Engineer: The site on our target, a plasmid fertility inhibition factor family protein from Paraburkholderia, mixes positively charged side chains with aromatic and polar ones. How does a helical minibinder cover the oily parts while giving the charges partners to replace water?

Target: MFTPDPSLSPSSAAEPLWIVPLPTHHAYDHVRLKRVFTTDGTRHEVVIVDLHKLLLCADRDDTDYVLRPVDDWHAGKVRGIRDFLDPESERVPQMPYVTISTRRAPGIGGWLRLAHEGVVAFRNGQHRARYLAWAGAVWLPVEVHEREAPLLRELCGAGEPGEGTAVQNAYGE

Starting binder: MELNKKDFDQIAKKILKNLIWEAEEKGKSTKNIDKSPVKEFKAIVKKLLKENGSDTIALKELLKVLPETMQNAVDDYLF

This is the structural model for those sequences.
């Protein structure tokens, strides 16, 4: 395949990667994503999310821009992000970085304490997430503060144990 | 792709936001953020604009000279 970048080399300080399959995508059949927070003592975690559930929660975010469907994006934007995510690229993109909270569901009266819904906001990587969903990704690694990770797993977690587990050098060969 | 002054201003803002989020992640005050990376980015852009004799910079040319953390901010603005 290709010469691995230094972050994938088994003989150096390797950085974990997540390999997200895109089995029906026209340009390539996977992407590589890396962590946002790599410094010692990080208080952020990687959570493997069901991408559909994540985006439903993101669509509820009234405080941030919710992007239009990818089919509506400028062709130049689509080409740009496709090239950016290309596994042949020299640089490995960072995974999306999100926050999550709950709020009472809209809907009324009898649902006070019993009706909750998740709201996800992208700090970074909304275009990446939405393109990957459009490209056929089923799950995605996202980075979130450790304090919010249990809620994100509860509301948006992927169903298969071990799916999307970080690998070192699995695709560096 | 060519980047202009609006793009450079927005990337600088993203560099600052990322610094704030990094400080917050470490439990540190966001009041005393060291803004030297923002100044460094602006200096790099100014140098490249002068060298090119232009008011735009090609994306690939900019990425080649930026440290990784600033490359990430460019990515976060564009993608």
């Amino acid at each position: 395949m290709f010469t691995p970048d230094p972050s994938l080399s088994p003989s150096s300080a390797a950085e974990p990667l997540w390999i997200v399959p895109l089995p029906t995508h026209h340009a390539y059949d996977h992407v590589r994503l890396k962590r946002v927070f790599t410094t010692d003592g990080t208080r952020h975690e990687v959570v493997i999310v069901d991408l559909h559930k994540l985006l439903l929660c993101a669509d509820r975010d009234d405080t941030d821009y919710v992007l239009r469907p990818v089919d509506d994006w400028h062709a130049g934007k689509v080409r740009g992000i496709r090239d950016f995510l290309d596994p042949e690229s020299e640089r490995v993109p960072q995974m999306p970085y999100v926050t999550i909270s709950t709020r009472r569901a809209p809907g009324i009266g009898g649902w006070l304490r019993l009706a909750h819904e998740g709201v996800v906001a992208f700090r970074n990587g909304q275009h990446r997430a939405r393109y990957l969903a459009w490209a056929g990704a089923v799950w995605l690694p996202v980075e979130v503060h450790e304090r919010e990770a249990p809620l994100l797993r509860e509301l948006c977690g992927a169903g298969e144990p071990g799916e999307g587990t970080a690998v070192q050098n699995a695709y560096g060969e | 792709m060519e980047l202009n002054k609006k793009d450079f201003d927005q990337i600088a803002k993203k560099i600052l936001k990322n610094l704030i989020w990094e400080a917050e992640e470490k439990g540190k005050s966001t009041k005393n953020i060291d803004k030297s990376p923002v100044k460094e980015f602006k200096a790099i852009v100014k140098k490249l604009l002068k060298e090119n004799g232009s008011d735009t910079i090609a994306l690939k040319e900019l990425l080649k000279v930026l440290p990784e953390t600033m490359q990430n901010a460019v990515d976060d603005y564009l993608f």

Analyst: We can compare binder mutants with the parent, the best design so far. All structures and binding outcomes here are computed, not measured.

Engineer: In binder helix 1, Glu25 packs against target Phe37, Thr42 and His44, and hydrogen-bonds to Thr42 and the Arg43 backbone. Is Glu25Asp a better binder?

Analyst: Yes, it is predicted to be better, and becomes the parent. Asp25 hydrogen-bonds to target His44, Tyr97 and His145 and forms salt bridges with Arg123 and Arg147. One carbon shorter, it probably places its charge better among these residues.

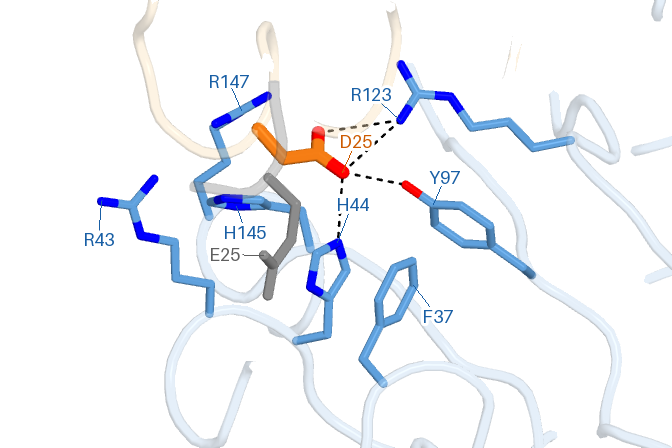
Glu25Asp near target His44, Tyr97, Arg123 and Arg147, with the old side chain gray, the new one orange and target residues blue. In every panel, a dashed line is a polar contact in that particular model; the text counts only contacts that most of the models share.

Engineer: Gln71, in helix 4, only grazes target Arg91. What does Gln71Ser do to binding?

Analyst: Predicted binding is essentially unchanged, so Gln71 stays. Serine also just brushes Arg91, suggesting that neither contributes much, although Asp25 loses its bridge to target Arg147.

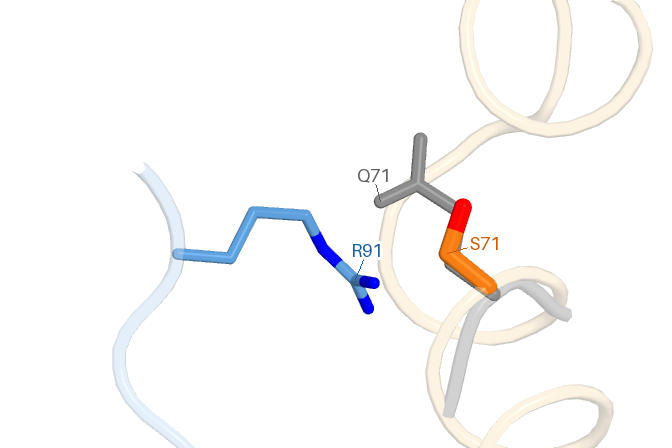
Gln71Ser beside target Arg91.

Engineer: Lys17 has no lasting target contact, while Glu24 pairs with target Arg123. Is Lys17Tyr with Glu24Lys stronger?

Analyst: No, weaker in the prediction. Tyr17 hydrogen-bonds to the Arg123 backbone, but Lys24 finds no partner, the binder shifts, and its Lys14 loses hydrogen bonds. The missing salt bridge may matter, though the mutations can't be separated.

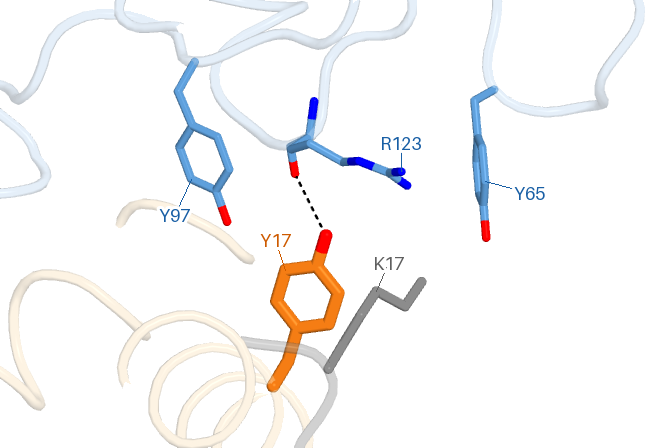
Lys17Tyr near target Tyr65, Tyr97 and Arg123.

Engineer: Glu68, in helix 4, forms a salt bridge with target Lys34. Does Glu68Arg, plus Lys17Arg at that unengaged position, improve on the parent?

Analyst: No, it is modelled as a poorer binder. Arg17 remains unengaged, and Arg68 puts positive charge near Lys34, plausibly turning attraction into repulsion.

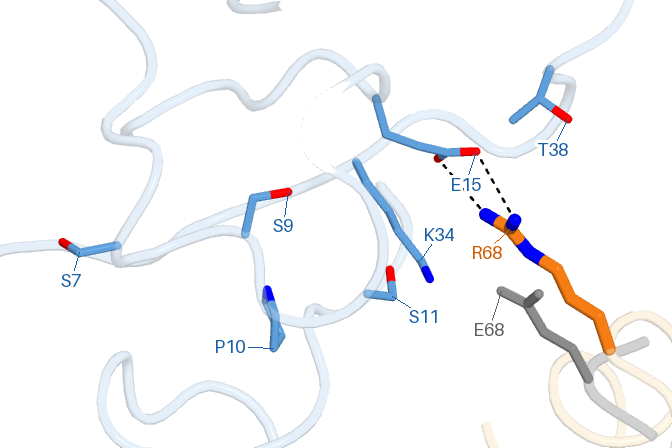
Glu68Arg near target Lys34.

Engineer: Glu40, in helix 2, makes no stable contact with the target. What follows from Glu40Gly?

Analyst: Computed binding stays about level, and the parent stands. Glycine makes no contact either, so there is probably little to lose at the interface.

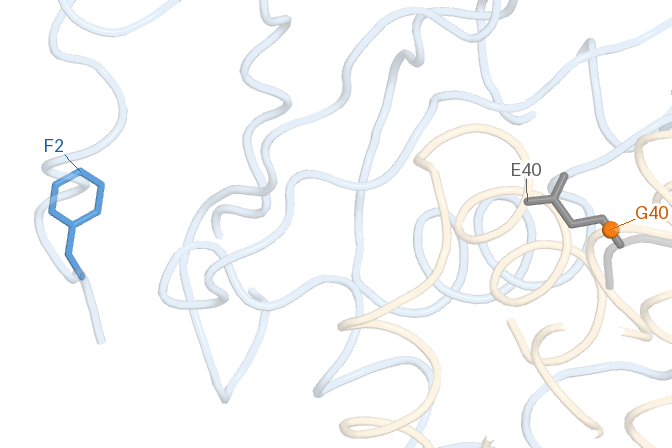
Glu40Gly with target Phe2.

Engineer: Asp25 has those hydrogen bonds and arginine partners. Is Asp25Lys stronger?

Analyst: No, it is predicted to be far weaker. Lys25 rests against target Thr42 and His44 without the hydrogen bonds or salt bridges. A long, positive side chain seems ill suited to a patch flanked by arginines.

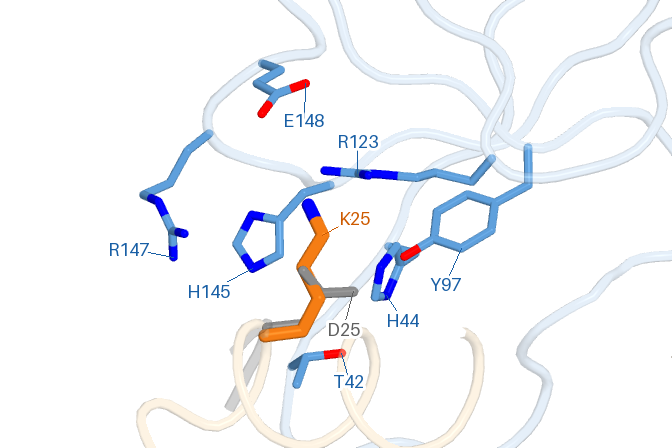
Asp25Lys near target Thr42, His44, Arg123 and Arg147.

Engineer: Take Glu40Leu, at the contact-free position, with Glu68Phe, replacing the partner of target Lys34. A better binder?

Analyst: No, a poorer one by prediction. Leu40 stays unengaged, while Phe68 lies against target Pro6 and Ser9. That packing may not repay the lost salt bridge, though Leu40 could also contribute.

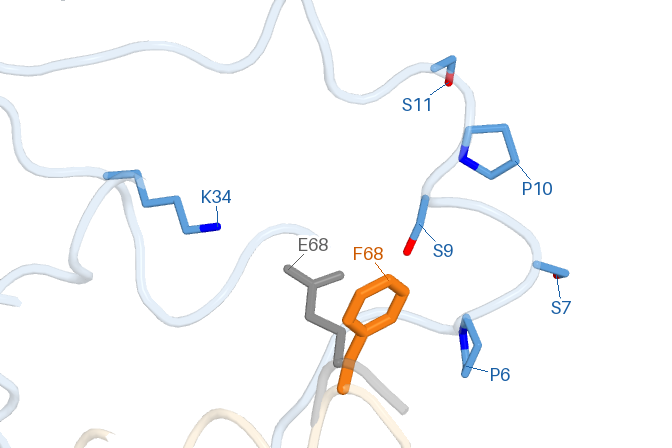
Glu68Phe near target Pro6, Ser9 and Lys34.

Engineer: The binder's last residue, Phe79, packs against target Gly80, Ile81 and Phe84, and its backbone hydrogen-bonds to Arg128. How does Phe79Met affect binding?

Analyst: Predicted binding becomes much weaker. Methionine still reaches Ile81, Phe84 and Arg128, but loses Gly80. Glycine leaves a helix surface exposed, which a flat ring probably covers better than a flexible chain.

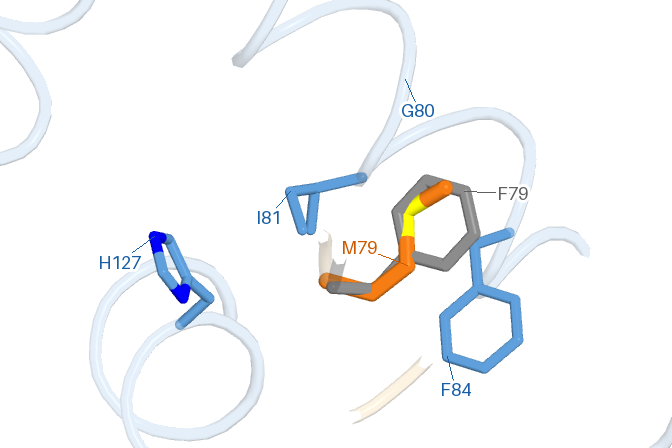
Phe79Met near target Gly80, Ile81 and Phe84.

Engineer: Lys14 hydrogen-bonds to target Asn124 and the Arg123 backbone. Asp75 lies against target Phe84 and pairs with Arg91. Is Lys14Met with Asp75Asn stronger?

Analyst: No, far weaker in the model. Met14 loses its contacts, Asn75 keeps only Phe84, and binder Glu68 also parts from target Lys34. Polar links seem to be lost without compensation, but neither mutation can be blamed alone.

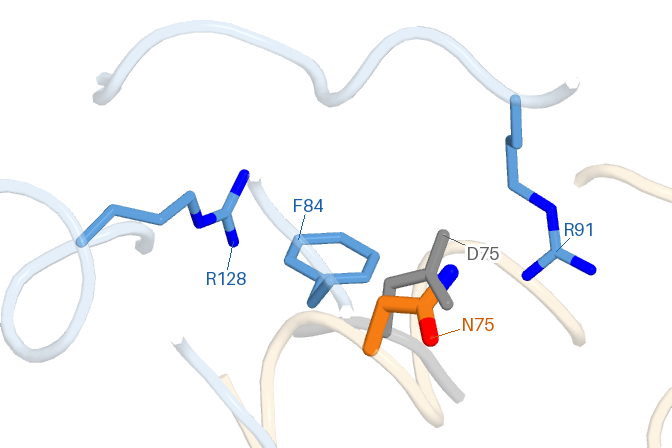
Asp75Asn near target Phe84, Arg91 and Arg128.

Engineer: Is Glu68Tyr alone, in place of the acid paired with target Lys34, better than the parent?

Analyst: No, it is expected to bind more poorly. Tyrosine meets target Pro10, but the salt bridge goes, as does the hydrogen bond from binder Phe79 to target Arg128. The charge pair appears worth more than the new packing.

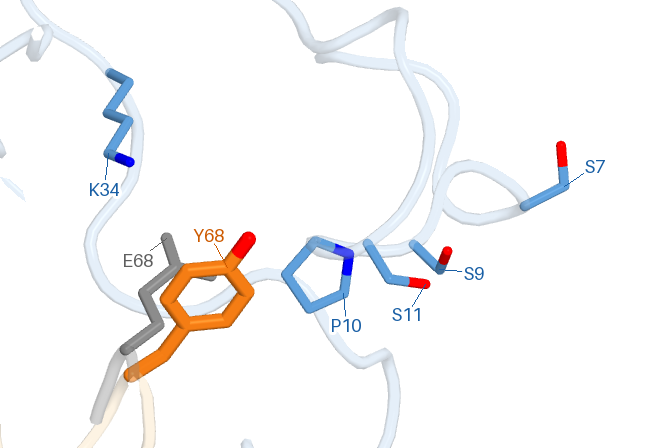
Glu68Tyr near target Pro10 and Lys34.

Engineer: Asp75 touches target Phe84 and Arg91, while Asp76 hydrogen-bonds to Asn124 and pairs with Arg128. What does Asp75Leu with Asp76Asn do?

Analyst: Predicted binding becomes stronger, and both carry forward. Leu75 packs against Phe84 and Arg91, Asn76 lies against Asn124 and hydrogen-bonds to Arg128, and binder Gln71 now hydrogen-bonds to Arg91. Oily packing and neutral hydrogen bonds may outweigh two salt bridges, since charges are costly to strip of water. The credit belongs to the pair.

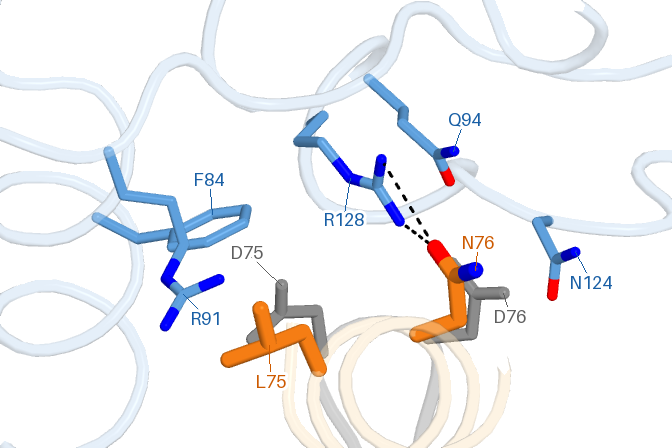
Asp75Leu and Asp76Asn near target Phe84, Arg91, Asn124 and Arg128.

Engineer: Is Phe79Tyr stronger, changing the ring that covers target Gly80, Ile81 and Phe84?

Analyst: No, it is computed to be about equivalent, so Phe79 stays. Tyrosine covers the same residues, suggesting that the ring matters and the hydroxyl adds little.

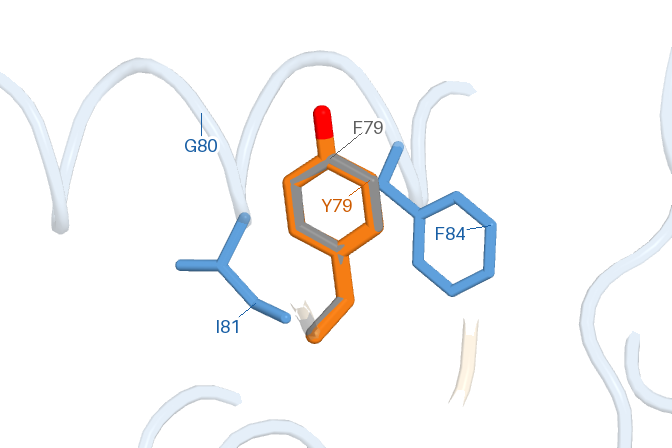
Phe79Tyr near target Gly80, Ile81 and Phe84.

Engineer: Glu40 still has no target partner. Is Glu40Gln a better binder?

Analyst: Yes, it is predicted to be better, and is the new parent. Gln40 has no partner either. Elsewhere, binder Trp21 gains target Tyr97, and Asp25 trades Tyr97, Arg123 and His145 for Phe37 and Thr42. The contacts don't explain the gain, and glycine removed the same charge without benefit.

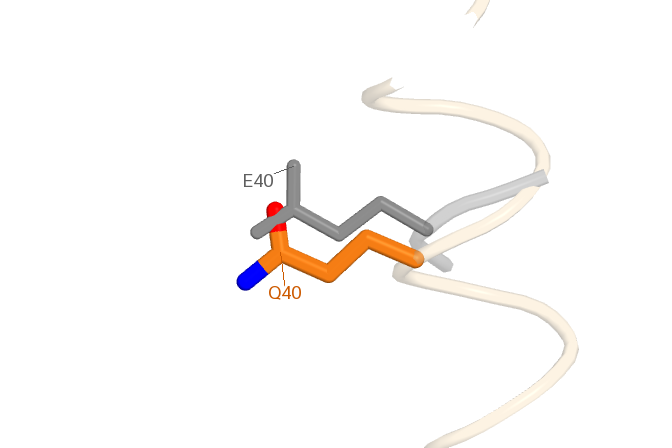
Glu40Gln, with no target residue near enough to draw.

Engineer: Asp25 now packs against target Phe37 and hydrogen-bonds to Thr42, Arg43 and His44. Lys14 still bonds to target Arg123 and Asn124. Is Lys14Glu with Asp25Asn stronger?

Analyst: No, predicted binding is far weaker. Asn25 keeps most contacts, while Glu14 holds Asn124 but loses the Arg123 backbone, whose carbonyl a carboxylate cannot donate to. That loss or the missing charge at 25 could be responsible.

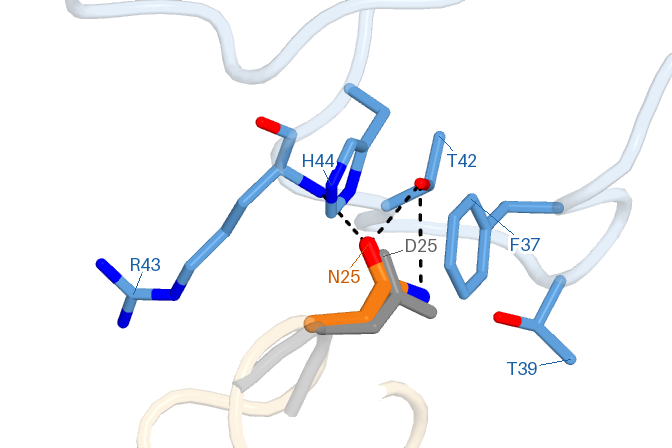
Asp25Asn near target Phe37, Thr42, Arg43 and His44.

Engineer: What does Phe79Gln do, replacing the ring against target Gly80, Ile81 and Phe84?

Analyst: Modelled binding becomes much weaker. No reliable bound arrangement emerges, so new contacts are unknown. A polar amide presumably covers this oily patch poorly.

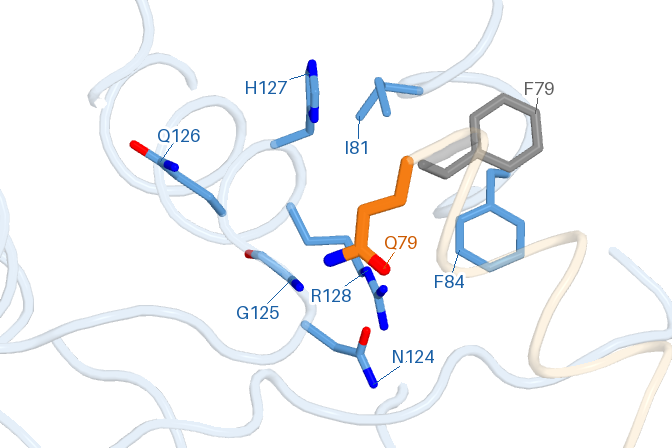
Phe79Gln laid onto the parent's pose, near target Ile81, Phe84 and Arg128.

Engineer: Asp25 bonds to target Thr42, Arg43 and His44, partly through its own backbone. Is Asp25Pro stronger?

Analyst: No, far weaker by prediction, and its placement is uncertain. Proline lacks both the carboxylate and a backbone NH, and may also distort helix 1.

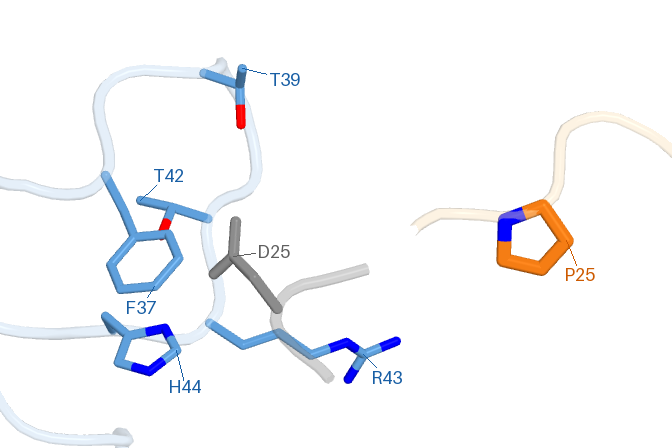
Asp25Pro laid onto the parent's pose, near target Thr42, Arg43 and His44.

Engineer: Glu68 still pairs with target Lys34. Is Glu68Lys a better binder?

Analyst: No, it is predicted to be poorer. Lys68 finds no stable partner, and contacts around binder Trp21 and Asp25 rearrange. Losing the salt bridge is the likely cost, as it is common to every replacement here.

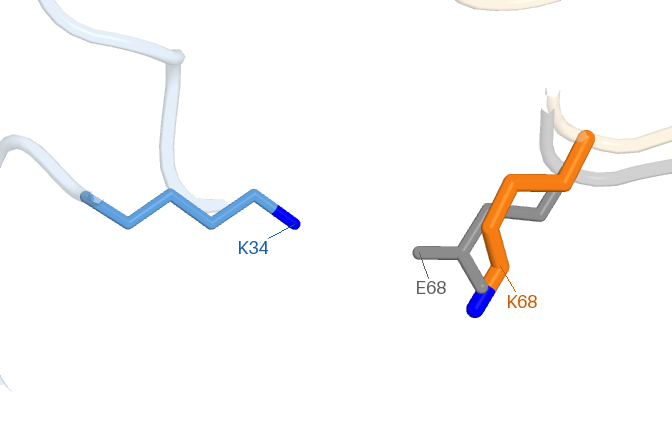
Glu68Lys near target Lys34.

Engineer: Leu75 packs against target Phe84 and Arg91. Asn76 touches Asn124 and hydrogen-bonds to Gln94 and Arg128. How does Leu75Tyr with Asn76Glu affect binding?

Analyst: Computed binding becomes much weaker. Tyr75 adds a hydrogen bond to Arg91, while Glu76 pairs with Arg128 and bonds to the Gly125 backbone. However, the binder shifts, and its Trp21 and Asp25 lose contacts. Together, the larger side chains may unseat helix 1.

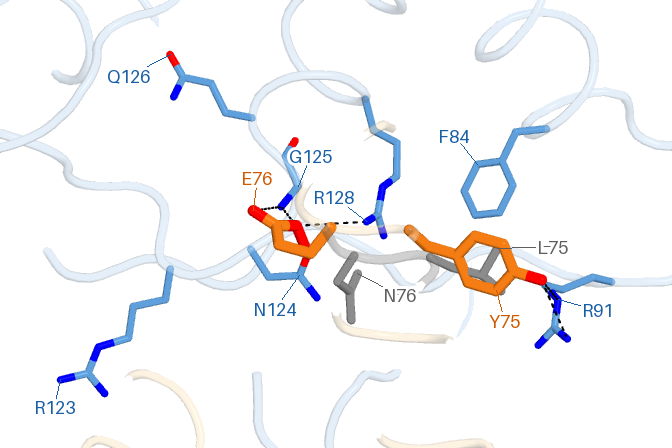
Leu75Tyr and Asn76Glu near target Phe84, Arg91, Gly125 and Arg128.

Engineer: Which design is best overall?

Analyst: The one carrying Glu25Asp, Glu40Gln, Asp75Leu and Asp76Asn. It is predicted to bind far better than the start, with a confidently modelled interface.

Final binder: MELNKKDFDQIAKKILKNLIWEAEDKGKSTKNIDKSPVKQFKAIVKKLLKENGSDTIALKELLKVLPETMQNAVLNYLF

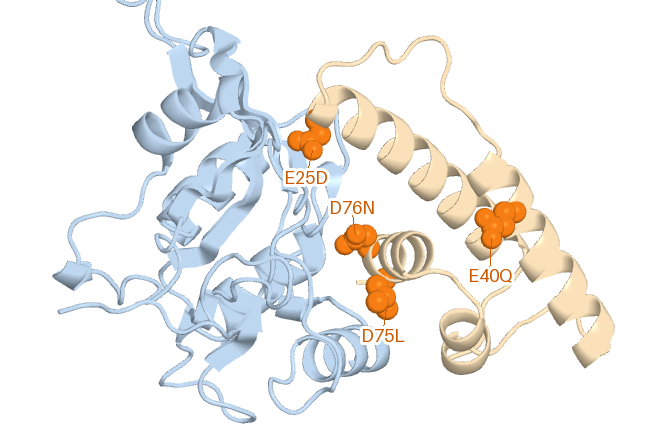
The final complex, with the target pale blue, the binder pale orange and the changed side chains as orange spheres.

Engineer: So what does this target want from a binder?

Analyst: In binder helix 1, the predictions favor a short acid at 25, hydrogen-bonding around target Thr42 and His44. Lys14, Trp21 and Glu24 hold the region around target Arg123, though none is tested alone. Further along, they favor an acid at 68 for target Lys34, leucine at 75 with asparagine at 76 against Phe84, Arg91 and Arg128, and an aromatic ring at 79 over Gly80, Ile81 and Phe84. Glutamine at 40 is favored for unclear reasons.

They argue against lysine or proline at 25, positive or aromatic residues at 68, flexible or polar substitutes for the ring at 79, and enlarging 75 and 76 together. Even on this arginine-rich site, an extra salt bridge appears less valuable than keeping both binder helices seated.